# Reading a minibinder's interface with an AbiEii/AbiGii family nucleotidyl transferase

The surface this binder covers runs from exposed loops rich in asparagine and aspartate, across the face of several strands, to an arginine- and lysine-rich loop and the helices beside it. It belongs to a nucleotidyl transferase of the AbiEii/AbiGii toxin family, from the PVC group of bacteria. The binder has 68 residues and three helices.

Target sequence: MNDAVKRMLQKYNTANQAETERALKEIIQEITLTGLWRGKFFEHAAFYGGTALRILYGLDRFSEDLDFILLDSKTKFDWGLFERNVKEELSSYGFEVIFSEKKKQTETAIQSAFLKTNTLKALLQIGVKGFNNPDALIRIKVEIDSKPIGGFDVESVYLREPLPVSIRALKESSLFAGKTHAALYRAWKNRIKGRDWYDLVWFLRRNIPLNHLYLEACMRFGGEYANDQAITENIVKNLLKTKIKEINLNDVKDDIRPFLRDPAQLDIWSVDFFHHWIDQLNFE

Starting binder sequence: MSPFRQVMLLEEKYPVSDLSQEVQEKFWDFYDIADNPDEVDLLTDESIDELGKEMEKSYNEYLKRLKQ

In silico complex, binder last:
């Protein structure tokens, strides 16, 4: 195993194969970010989503995907421009990798609904040595939103590992707005995405202010808010309180549990718990 | 039970990294579809059941190799 990877693994629990896979996945995510940086990717795109919260801002749950937004929606984006930088960076740490653009190549029933997203996807697959199964793979989905709704703020943030490089990411207040919108309006059938509600609690407990202009832009674009007056803190608090009463908290807990190191933290979740923290919400 | 919950329960039962490469890739395709609100309706109970049978077969083959 590469010496730098061994050093990075020291901060993780690697007592079994499952914990080692989880640690390697995150290390591979960090090396991939460095490869993208080396290819000048962050001149054109910003890191966001749960993995940005995890790697850059201290979110205490696992996150599996690399999510980005394109900063200039008029620019045509192609993952192929960054394939070599990502492969070379991962190879320098001893990883054998396939990086491929995920296309709508076959007309299977699975592929046919893949039409309404402005999200460009790539797949990173890594063979893992030292596991009992020689066919073991680590798999990371990489996505970029090519036509994001405006109103978010971006900052330069240092990635600490594998080496200190400056990358672009959404500010926490904009990430909070995005998660608030997702918690309120992501249209699921028979599911509540527990990660959205977990992350909402994380923002509220840290007193992160909400980028209300970005939230309002998202709501107006989606047709969820059409009032002539600007959105207010009380409107957002009431929307969240209404939503938490409508959802089954046990389903939320079940959905998030696989991503938590310590699921016992969910034992205090209740409608009153959420109301308390929602009342602490402040606009930026 | 949501398709995403069904897919996650399959992973709990049959650790994905222990499966054949083909079945690992198929699992992650189902996971991505199940975790996407625009695509999740493509999954049927029958298709998830079929994945589960493939995962079980692949896991049993893995267990046999471990004993050798």
């Amino acid at each position: 195993m590469n010496d730098a990877v061994k050093r990075m693994l020291q901060k993780y629990n690697t007592a079994n194969q499952a914990e080692t896979e989880r640690a390697l996945k995150e290390i591979i995510q960090e090396i991939t970010l460095t490869g993208l940086w080396r290819g000048k990717f962050f001149e054109h795109a910003a890191f966001y989503g749960g993995t940005a919260l995890r790697i850059l801002y201290g979110l205490d749950r696992f996150s599996e995907d690399l999510d980005f937004i394109l900063l200039d929606s008029k620019t045509k984006f192609d993952w192929g421009l960054f394939e070599r930088n990502v492969k070379e960076e991962l190879s320098s740490y001893g990883f054998e990798v396939i990086f491929s653009e995920k296309k709508k190549q076959t007309e299977t029933a699975i592929q046919s609904a893949f039409l309404k997203t402005n999200t460009l996807k790539a797949l990173l697959q890594i063979g893992v040595k030292g596991f009992n199964n020689p066919d073991a793979l680590i798999r990371i989905k990489v996505e970029i939103d090519s036509k994001p709704i405006g109103g978010f703020d971006v900052e330069s943030v240092y990635l600490r590992e594998p080496l200190p490089v400056s990358i672009r990411a959404l500010k926490e207040s904009s990430l909070f707005a995005g998660k608030t919108h997702a918690a309120l309006y992501r249209a699921w059938k028979n599911r509540i995405k527990g990660r959205d509600w977990y992350d909402l609690v994380w923002f509220l407990r840290r007193n992160i202010p909400l980028n209300h202009l970005y939230l309002e832009a998202c709501m107006r674009f989606g047709g969820e808010y059409a009032n002539d007056q600007a959105i207010t803190e009380n409107i957002v608090k009431n929307l969240l309180k209404t939503k938490i009463k409508e959802i089954n908290l046990n389903d939320v807990k079940d959905d998030i549990r696989p991503f938590l190191r310590d699921p016992a933290q969910l034992d205090i979740w209740s409608v009153d718990f959420f109301h308390h923290w929602i009342d602490q919400l402040n606009f930026e | 039970m949501s398709p995403f919950r069904q897919v996650m329960l399959l992973e709990e039962k049959y650790p994905v990294s222990d499966l054949s490469q083909e079945v690992q890739e198929k699992f992650w395709d189902f996971y991505d579809i199940a975790d996407n609100p625009d695509e999740v309706d493509l999954l049927t109970d029958e298709s998830i059941d079929e994945l589960g049978k493939e995962m079980e077969k692949s896991y049993n083959e893995y267990l046999k190799r471990l004993k050798q």

All structures and binding effects described here come from a model's predictions, and none is an experimental measurement. Each trial makes one or more changes to the best design so far and is compared with that design.

## The loop before helix 2 and the face of the helix

Trial 1 makes L19F+Y31V, and the result is predicted to bind far worse. In the starting binder, Leu19 lies in the loop before helix 2 and forms a backbone hydrogen bond with the target's Asn133, while Tyr31, on helix 2, hydrogen-bonds to the target's Glu64. Valine cannot make the tyrosine's bond, and a rigid phenyl ring may sit badly in the loop. The variant has no reliable placement on the target, however, and neither change can be blamed individually.

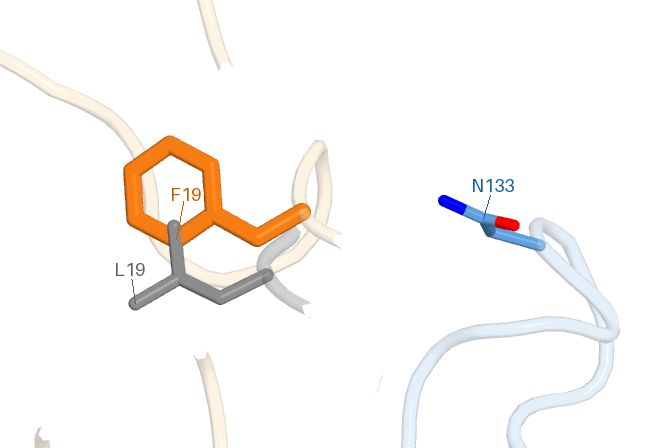
L19F beside the target's Asn133, with the old side chain in gray, the new one in orange and target residues in blue. Only one of the repeated predictions is pictured each time, with dashes for its possible hydrogen bonds; the text follows the consensus of the predictions, so the two can differ.

Trial 2, L19I alone, comes out far behind in the prediction. Ile19 keeps no steady contact with the target, and the binder's neighboring Asp18 also loses its backbone bond to Asn133. Farther away, binder Glu25 parts from target Gln125, and binder Asp41 from target Lys189. Isoleucine has the same atoms as leucine but branches closer to the main chain, so it plausibly disturbs the loop's shape. A backbone contact can still depend on the side chain.

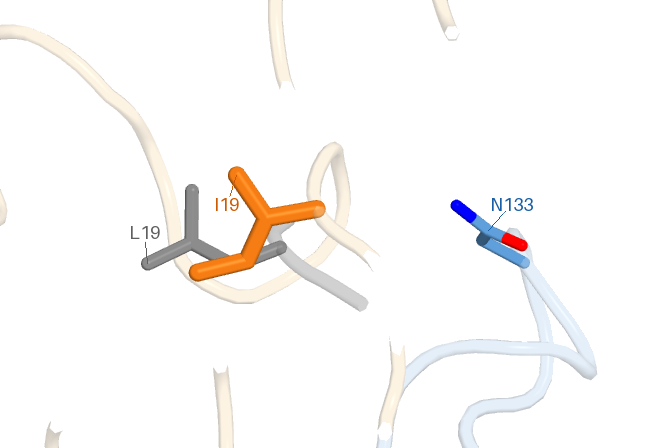
L19I, shown with the target's Asn133.

With S17E in trial 3, the design is expected to be a much weaker binder. Ser17, in the same binder loop, hydrogen-bonds to the target's Gln17 and Glu21 and makes a backbone bond with Asn133. The glutamate variant finds no dependable pose. A likely reason is that a longer, negatively charged side chain replaces a small hydroxyl right beside the acidic Glu21.

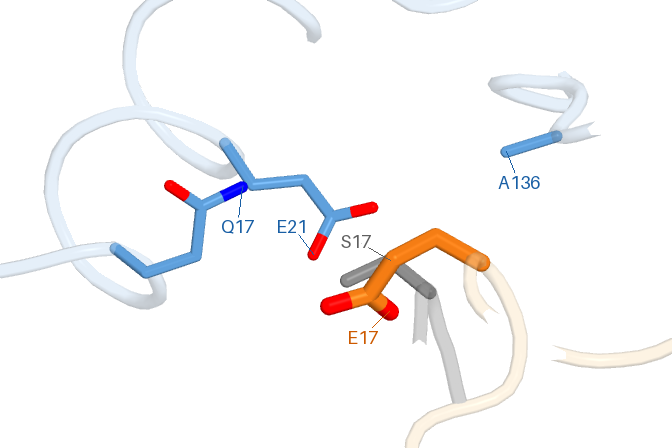
S17E with the target's Gln17, Glu21 and Ala136.

Trial 4 introduces E25L, which is predicted to improve binding. Glu25, on binder helix 2, hydrogen-bonds to the target's Gln125, whereas leucine rests against both Gln125 and Leu137 on the strands. Covering this partly nonpolar patch may be worth more than an exposed hydrogen bond that competes with water. The binder's Gln21 also gains a bond to the backbone of target Asp135, although binder Asp32 loses its salt bridge to Lys141 and comes close to the like-charged Asp65. E25L is carried forward in the best design so far.

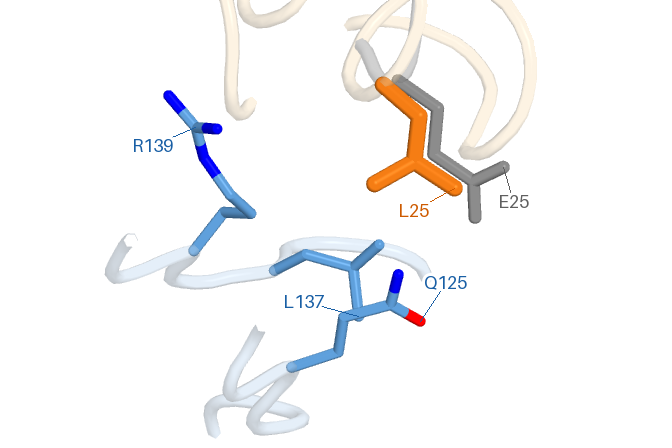
E25L with the target's Gln125, Leu137 and Arg139.

## Helix 3 and the contacts flanking helix 2

The pair A34I+Y62N, in trial 5, is predicted to be very harmful. Ala34, late in binder helix 2, only grazes the target's Trp188 and Arg191, and Ile34 makes a backbone hydrogen bond with Arg191. On helix 3, Tyr62 lies against the target's Asn132 and Asn133, but the smaller Asn62 merely brushes Asn133. Losing the ring's broad contact is a reasonable explanation, though the added bulk at position 34 could also contribute.

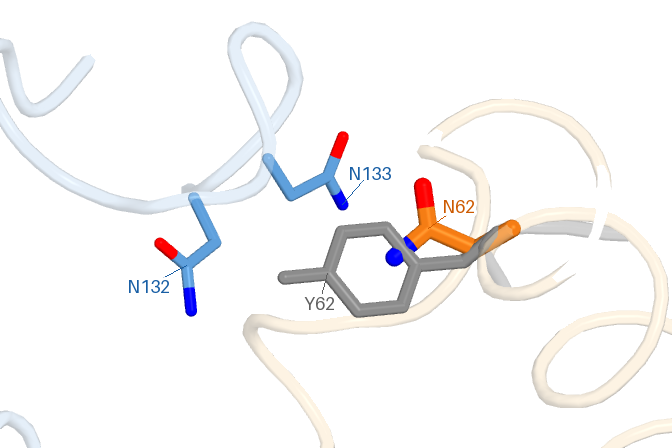
Y62N beside the target's Asn132 and Asn133.

In trial 6, N36D leaves predicted binding about the same. Asn36, in the binder loop after helix 2, has only marginal contact with the target's Trp188. Aspartate adds equally faint contacts with Lys116 and Lys121 but forms no salt bridge with either. Being near opposite charges seems insufficient here, and Asn36 stays.

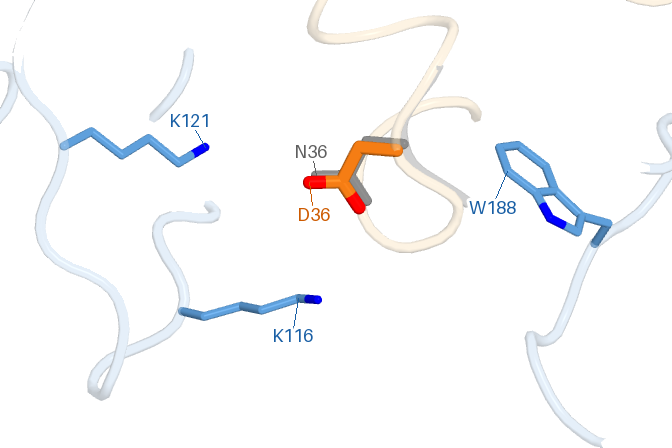
N36D with the target's Lys116, Lys121 and Trp188.

Trial 7 combines D18K+L25N and is predicted to impair binding severely. The binder's Asp18 hydrogen-bonds to target Gln17 and makes a backbone bond with Asn133, while Leu25 covers Gln125 and Leu137. One change reverses a charge in the loop, and the other puts a polar group on the nonpolar patch. Either could be costly, and with no trustworthy pose for the variant, their effects cannot be separated.

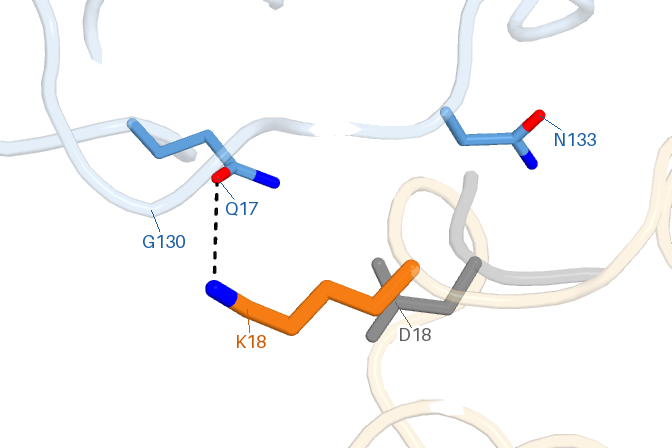
D18K with the target's Gln17, Gly130 and Asn133.

## The target's basic loop and its neighboring helices

D35G, in trial 8, makes for a far weaker binder in the prediction. Asp35, at the end of binder helix 2, forms salt bridges with the target's Arg191, Lys193 and Arg195. Glycine removes the carboxylate from this positive cluster and also tends to loosen a helix. The model no longer settles on a convincing complex, which suggests that this aspartate is a central anchor.

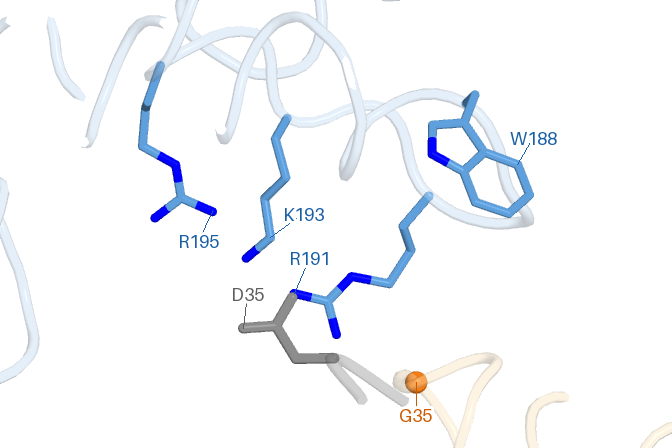
D35G among the target's Trp188, Arg191, Lys193 and Arg195.

Trial 9 tries V40I, which is predicted to be harmless but brings no clear gain. Val40, in the binder loop after helix 2, leans on the target's Trp188. Isoleucine keeps that contact and reaches Arg191 as well. There appears to be room for the extra carbon without much reward for filling it, so valine remains.

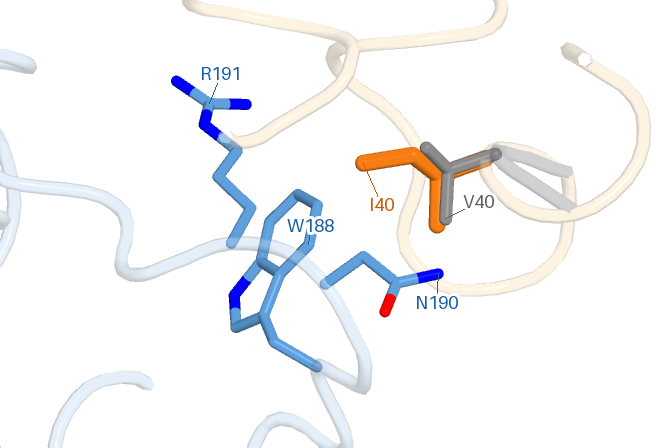
V40I with the target's Trp188, Asn190 and Arg191.

For Y31W+L42V, in trial 10, predicted binding is essentially unchanged. In the best design so far, the binder's Tyr31 only skims the target's Glu64, Arg195 and Phe259, and the larger tryptophan presses against Glu64 and Phe259. In the binder's loop, Leu42 grazes target Thr108, while Val42 makes no lasting contact. Both changes may be minor, or they may offset each other. Neither is kept.

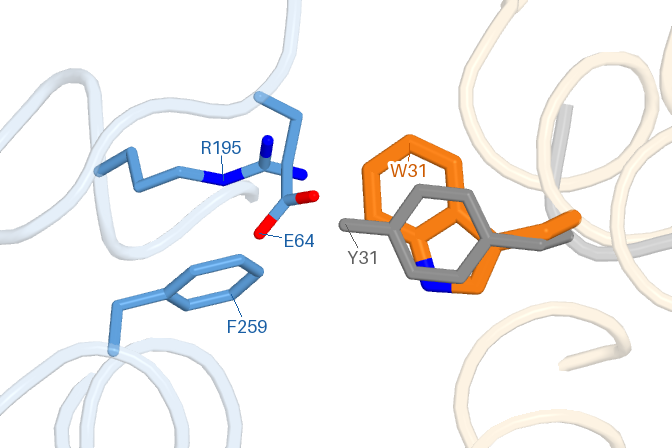
Y31W with the target's Glu64, Arg195 and Phe259.

Trial 11 makes F4V, and the design falls far behind in the prediction. Phe4, on binder helix 1, nestles against the target's Arg191, Asp255 and Phe259, whereas valine hardly reaches Arg191. The binder's Ser2 also loses contact with Arg191, and its Pro37 with Arg186. A flat ring suits both an arginine's side and another aromatic ring. Valine is nonpolar too, but probably too short to span this site.

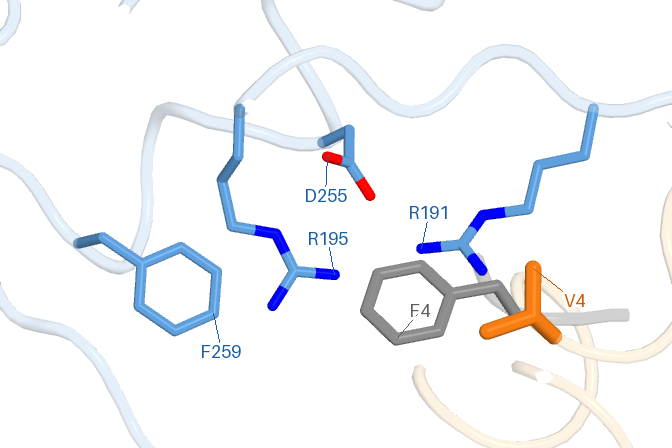
F4V with the target's Arg191, Arg195, Asp255 and Phe259.

M8K, in trial 12, is predicted to bind worse. Met8, a turn farther along binder helix 1, rests on the target's Pro258, and so does lysine, so the contacts alone do not explain the drop. One possibility is that lysine pays a price for holding its charge near a nonpolar proline ring, while methionine does not.

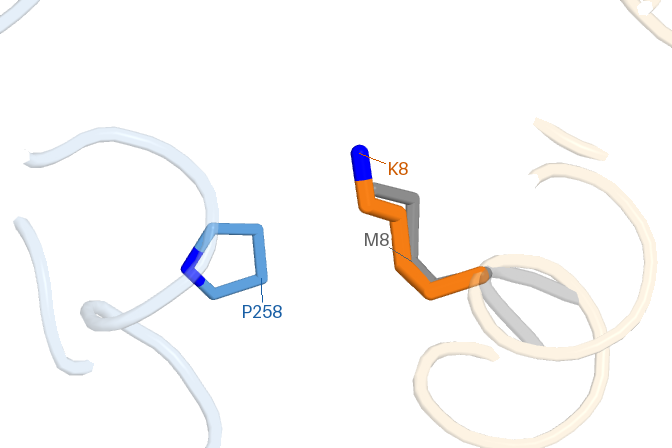
M8K beside the target's Pro258.

Trial 13 brings P37E+Y62F, a pair that comes out ahead in the prediction. Pro37, in the binder loop after helix 2, lies against the target's Arg186 and Trp188. Glutamate preserves both contacts and adds a salt bridge to Arg186. On helix 3, Phe62 covers Asn132 and Asn133 as tyrosine does, and binder Leu66 regains contact with Asn132. The salt bridge is an appealing explanation, but neither change is tested alone. Both join E25L in the best design so far.

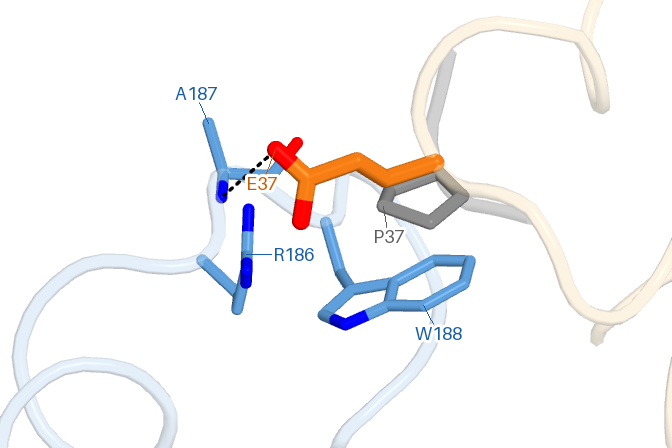
P37E with the target's Arg186, Ala187 and Trp188.

## The rim near the target's Lys116

In trial 14, D38N makes no appreciable difference to predicted binding. Asp38, in the binder loop after helix 2, has no steady partner on the target, and asparagine only brushes Lys116. A few contacts appear elsewhere, including a salt bridge from binder Asp29 to target Lys102, without shifting the outcome. The charge at position 38 seems dispensable, and the change is not adopted.

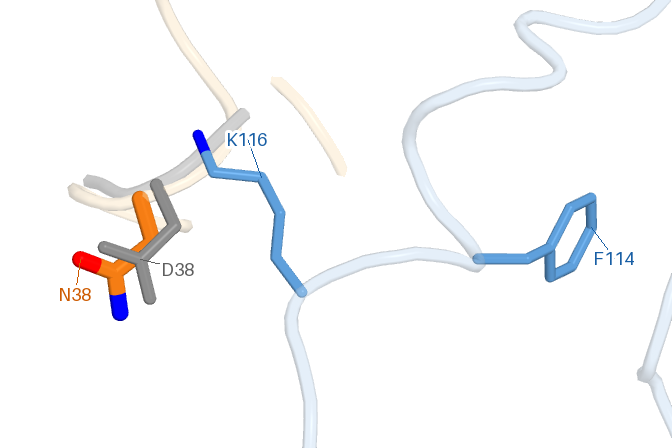
D38N with the target's Phe114 and Lys116.

D38E, in trial 15, likewise comes out about level in the prediction. Unlike aspartate, the longer glutamate reaches the target's Lys116, lying against it and forming a salt bridge. An exposed pair of flexible side chains may give up about as much in hydration and freedom of movement as it gains from attraction. Asp38 is retained.

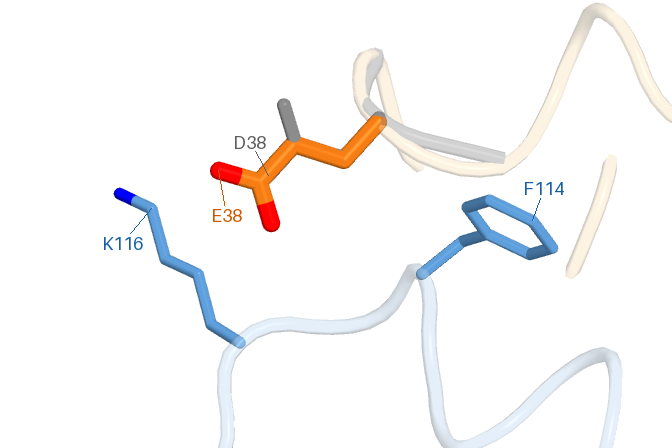
D38E with the target's Phe114 and Lys116.

## Along helix 2

Trial 16 makes Q24Y, which is predicted to impair binding greatly. Gln24, on binder helix 2, hydrogen-bonds to the backbone of the target's Asp135 and Leu137. Tyrosine keeps a bond to Leu137 and lies against it, but loses the one to Asp135. Binder Asp18 also parts from target Gln17, and binder Leu66 from Asn132. Glutamine's slim amide can donate and accept hydrogen bonds through separate atoms, and a bulky ring probably fits this stretch of backbone less well and displaces its neighbors.

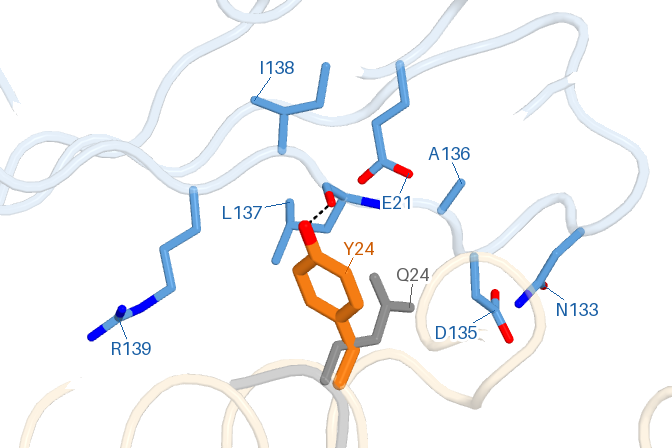
Q24Y with the target's Asn133, Asp135, Ala136, Leu137 and Ile138.

With Y31F in trial 17, the design is expected to bind about as well as before. The binder's Tyr31 makes only light contact with the target's Glu64, Arg195 and Phe259, while phenylalanine sits against Glu64 and Phe259. The hydroxyl therefore appears unnecessary in this design, though removing it offers no advantage, and tyrosine stays.

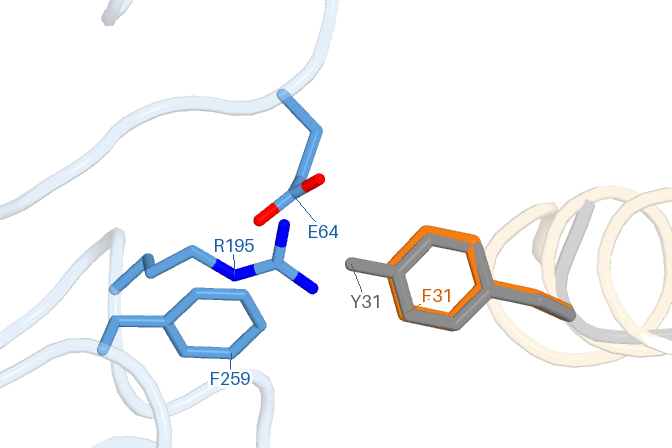
Y31F with the target's Glu64, Arg195 and Phe259.

## What the target wants from a binder

The best design overall is the one from trial 13. It carries E25L+P37E+Y62F, has a confidently modelled interface, and is predicted to bind far better than the starting design.

Final binder sequence: MSPFRQVMLLEEKYPVSDLSQEVQLKFWDFYDIADNEDEVDLLTDESIDELGKEMEKSYNEFLKRLKQ

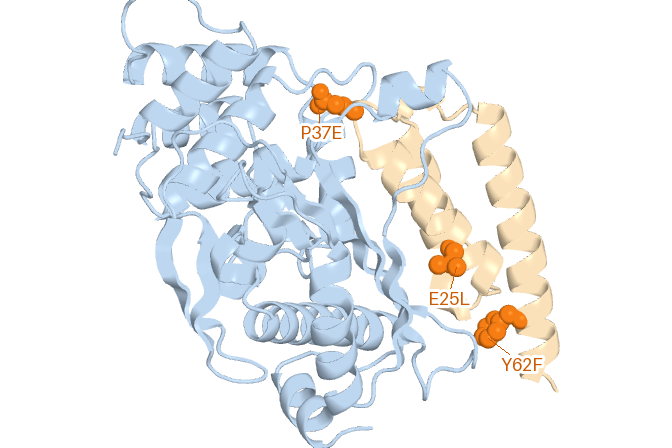
The whole final complex, with the target in pale blue, the binder in pale orange and the side chains that differ from the start as orange spheres.

At the target's basic loop and adjacent helices, the predictions favor an aspartate at binder position 35 facing Arg191, Lys193 and Arg195, an aromatic ring at 4 reaching Arg191 and Phe259, and methionine over lysine at 8 against Pro258. On the strands, they favor leucine at 25 over Gln125 and Leu137. Around the target's Asn133 and Asp135, they favor a close polar fit, with a small serine at 17, leucine at 19 and glutamine at 24. Glutamate at 37, paired with Arg186, and phenylalanine at 62, covering Asn132 and Asn133, are supported only in combination.

Binder positions 36, 38 and 40 accept the conservative changes tried, and 31 accepts other aromatic rings, but extra contacts there bring no predicted gain. The changes to avoid, according to the predictions, are removing the acid at 35, shrinking the ring at 4, placing a positive charge at 8, and putting a long acidic side chain at 17, an early branch at 19 or a bulky ring at 24.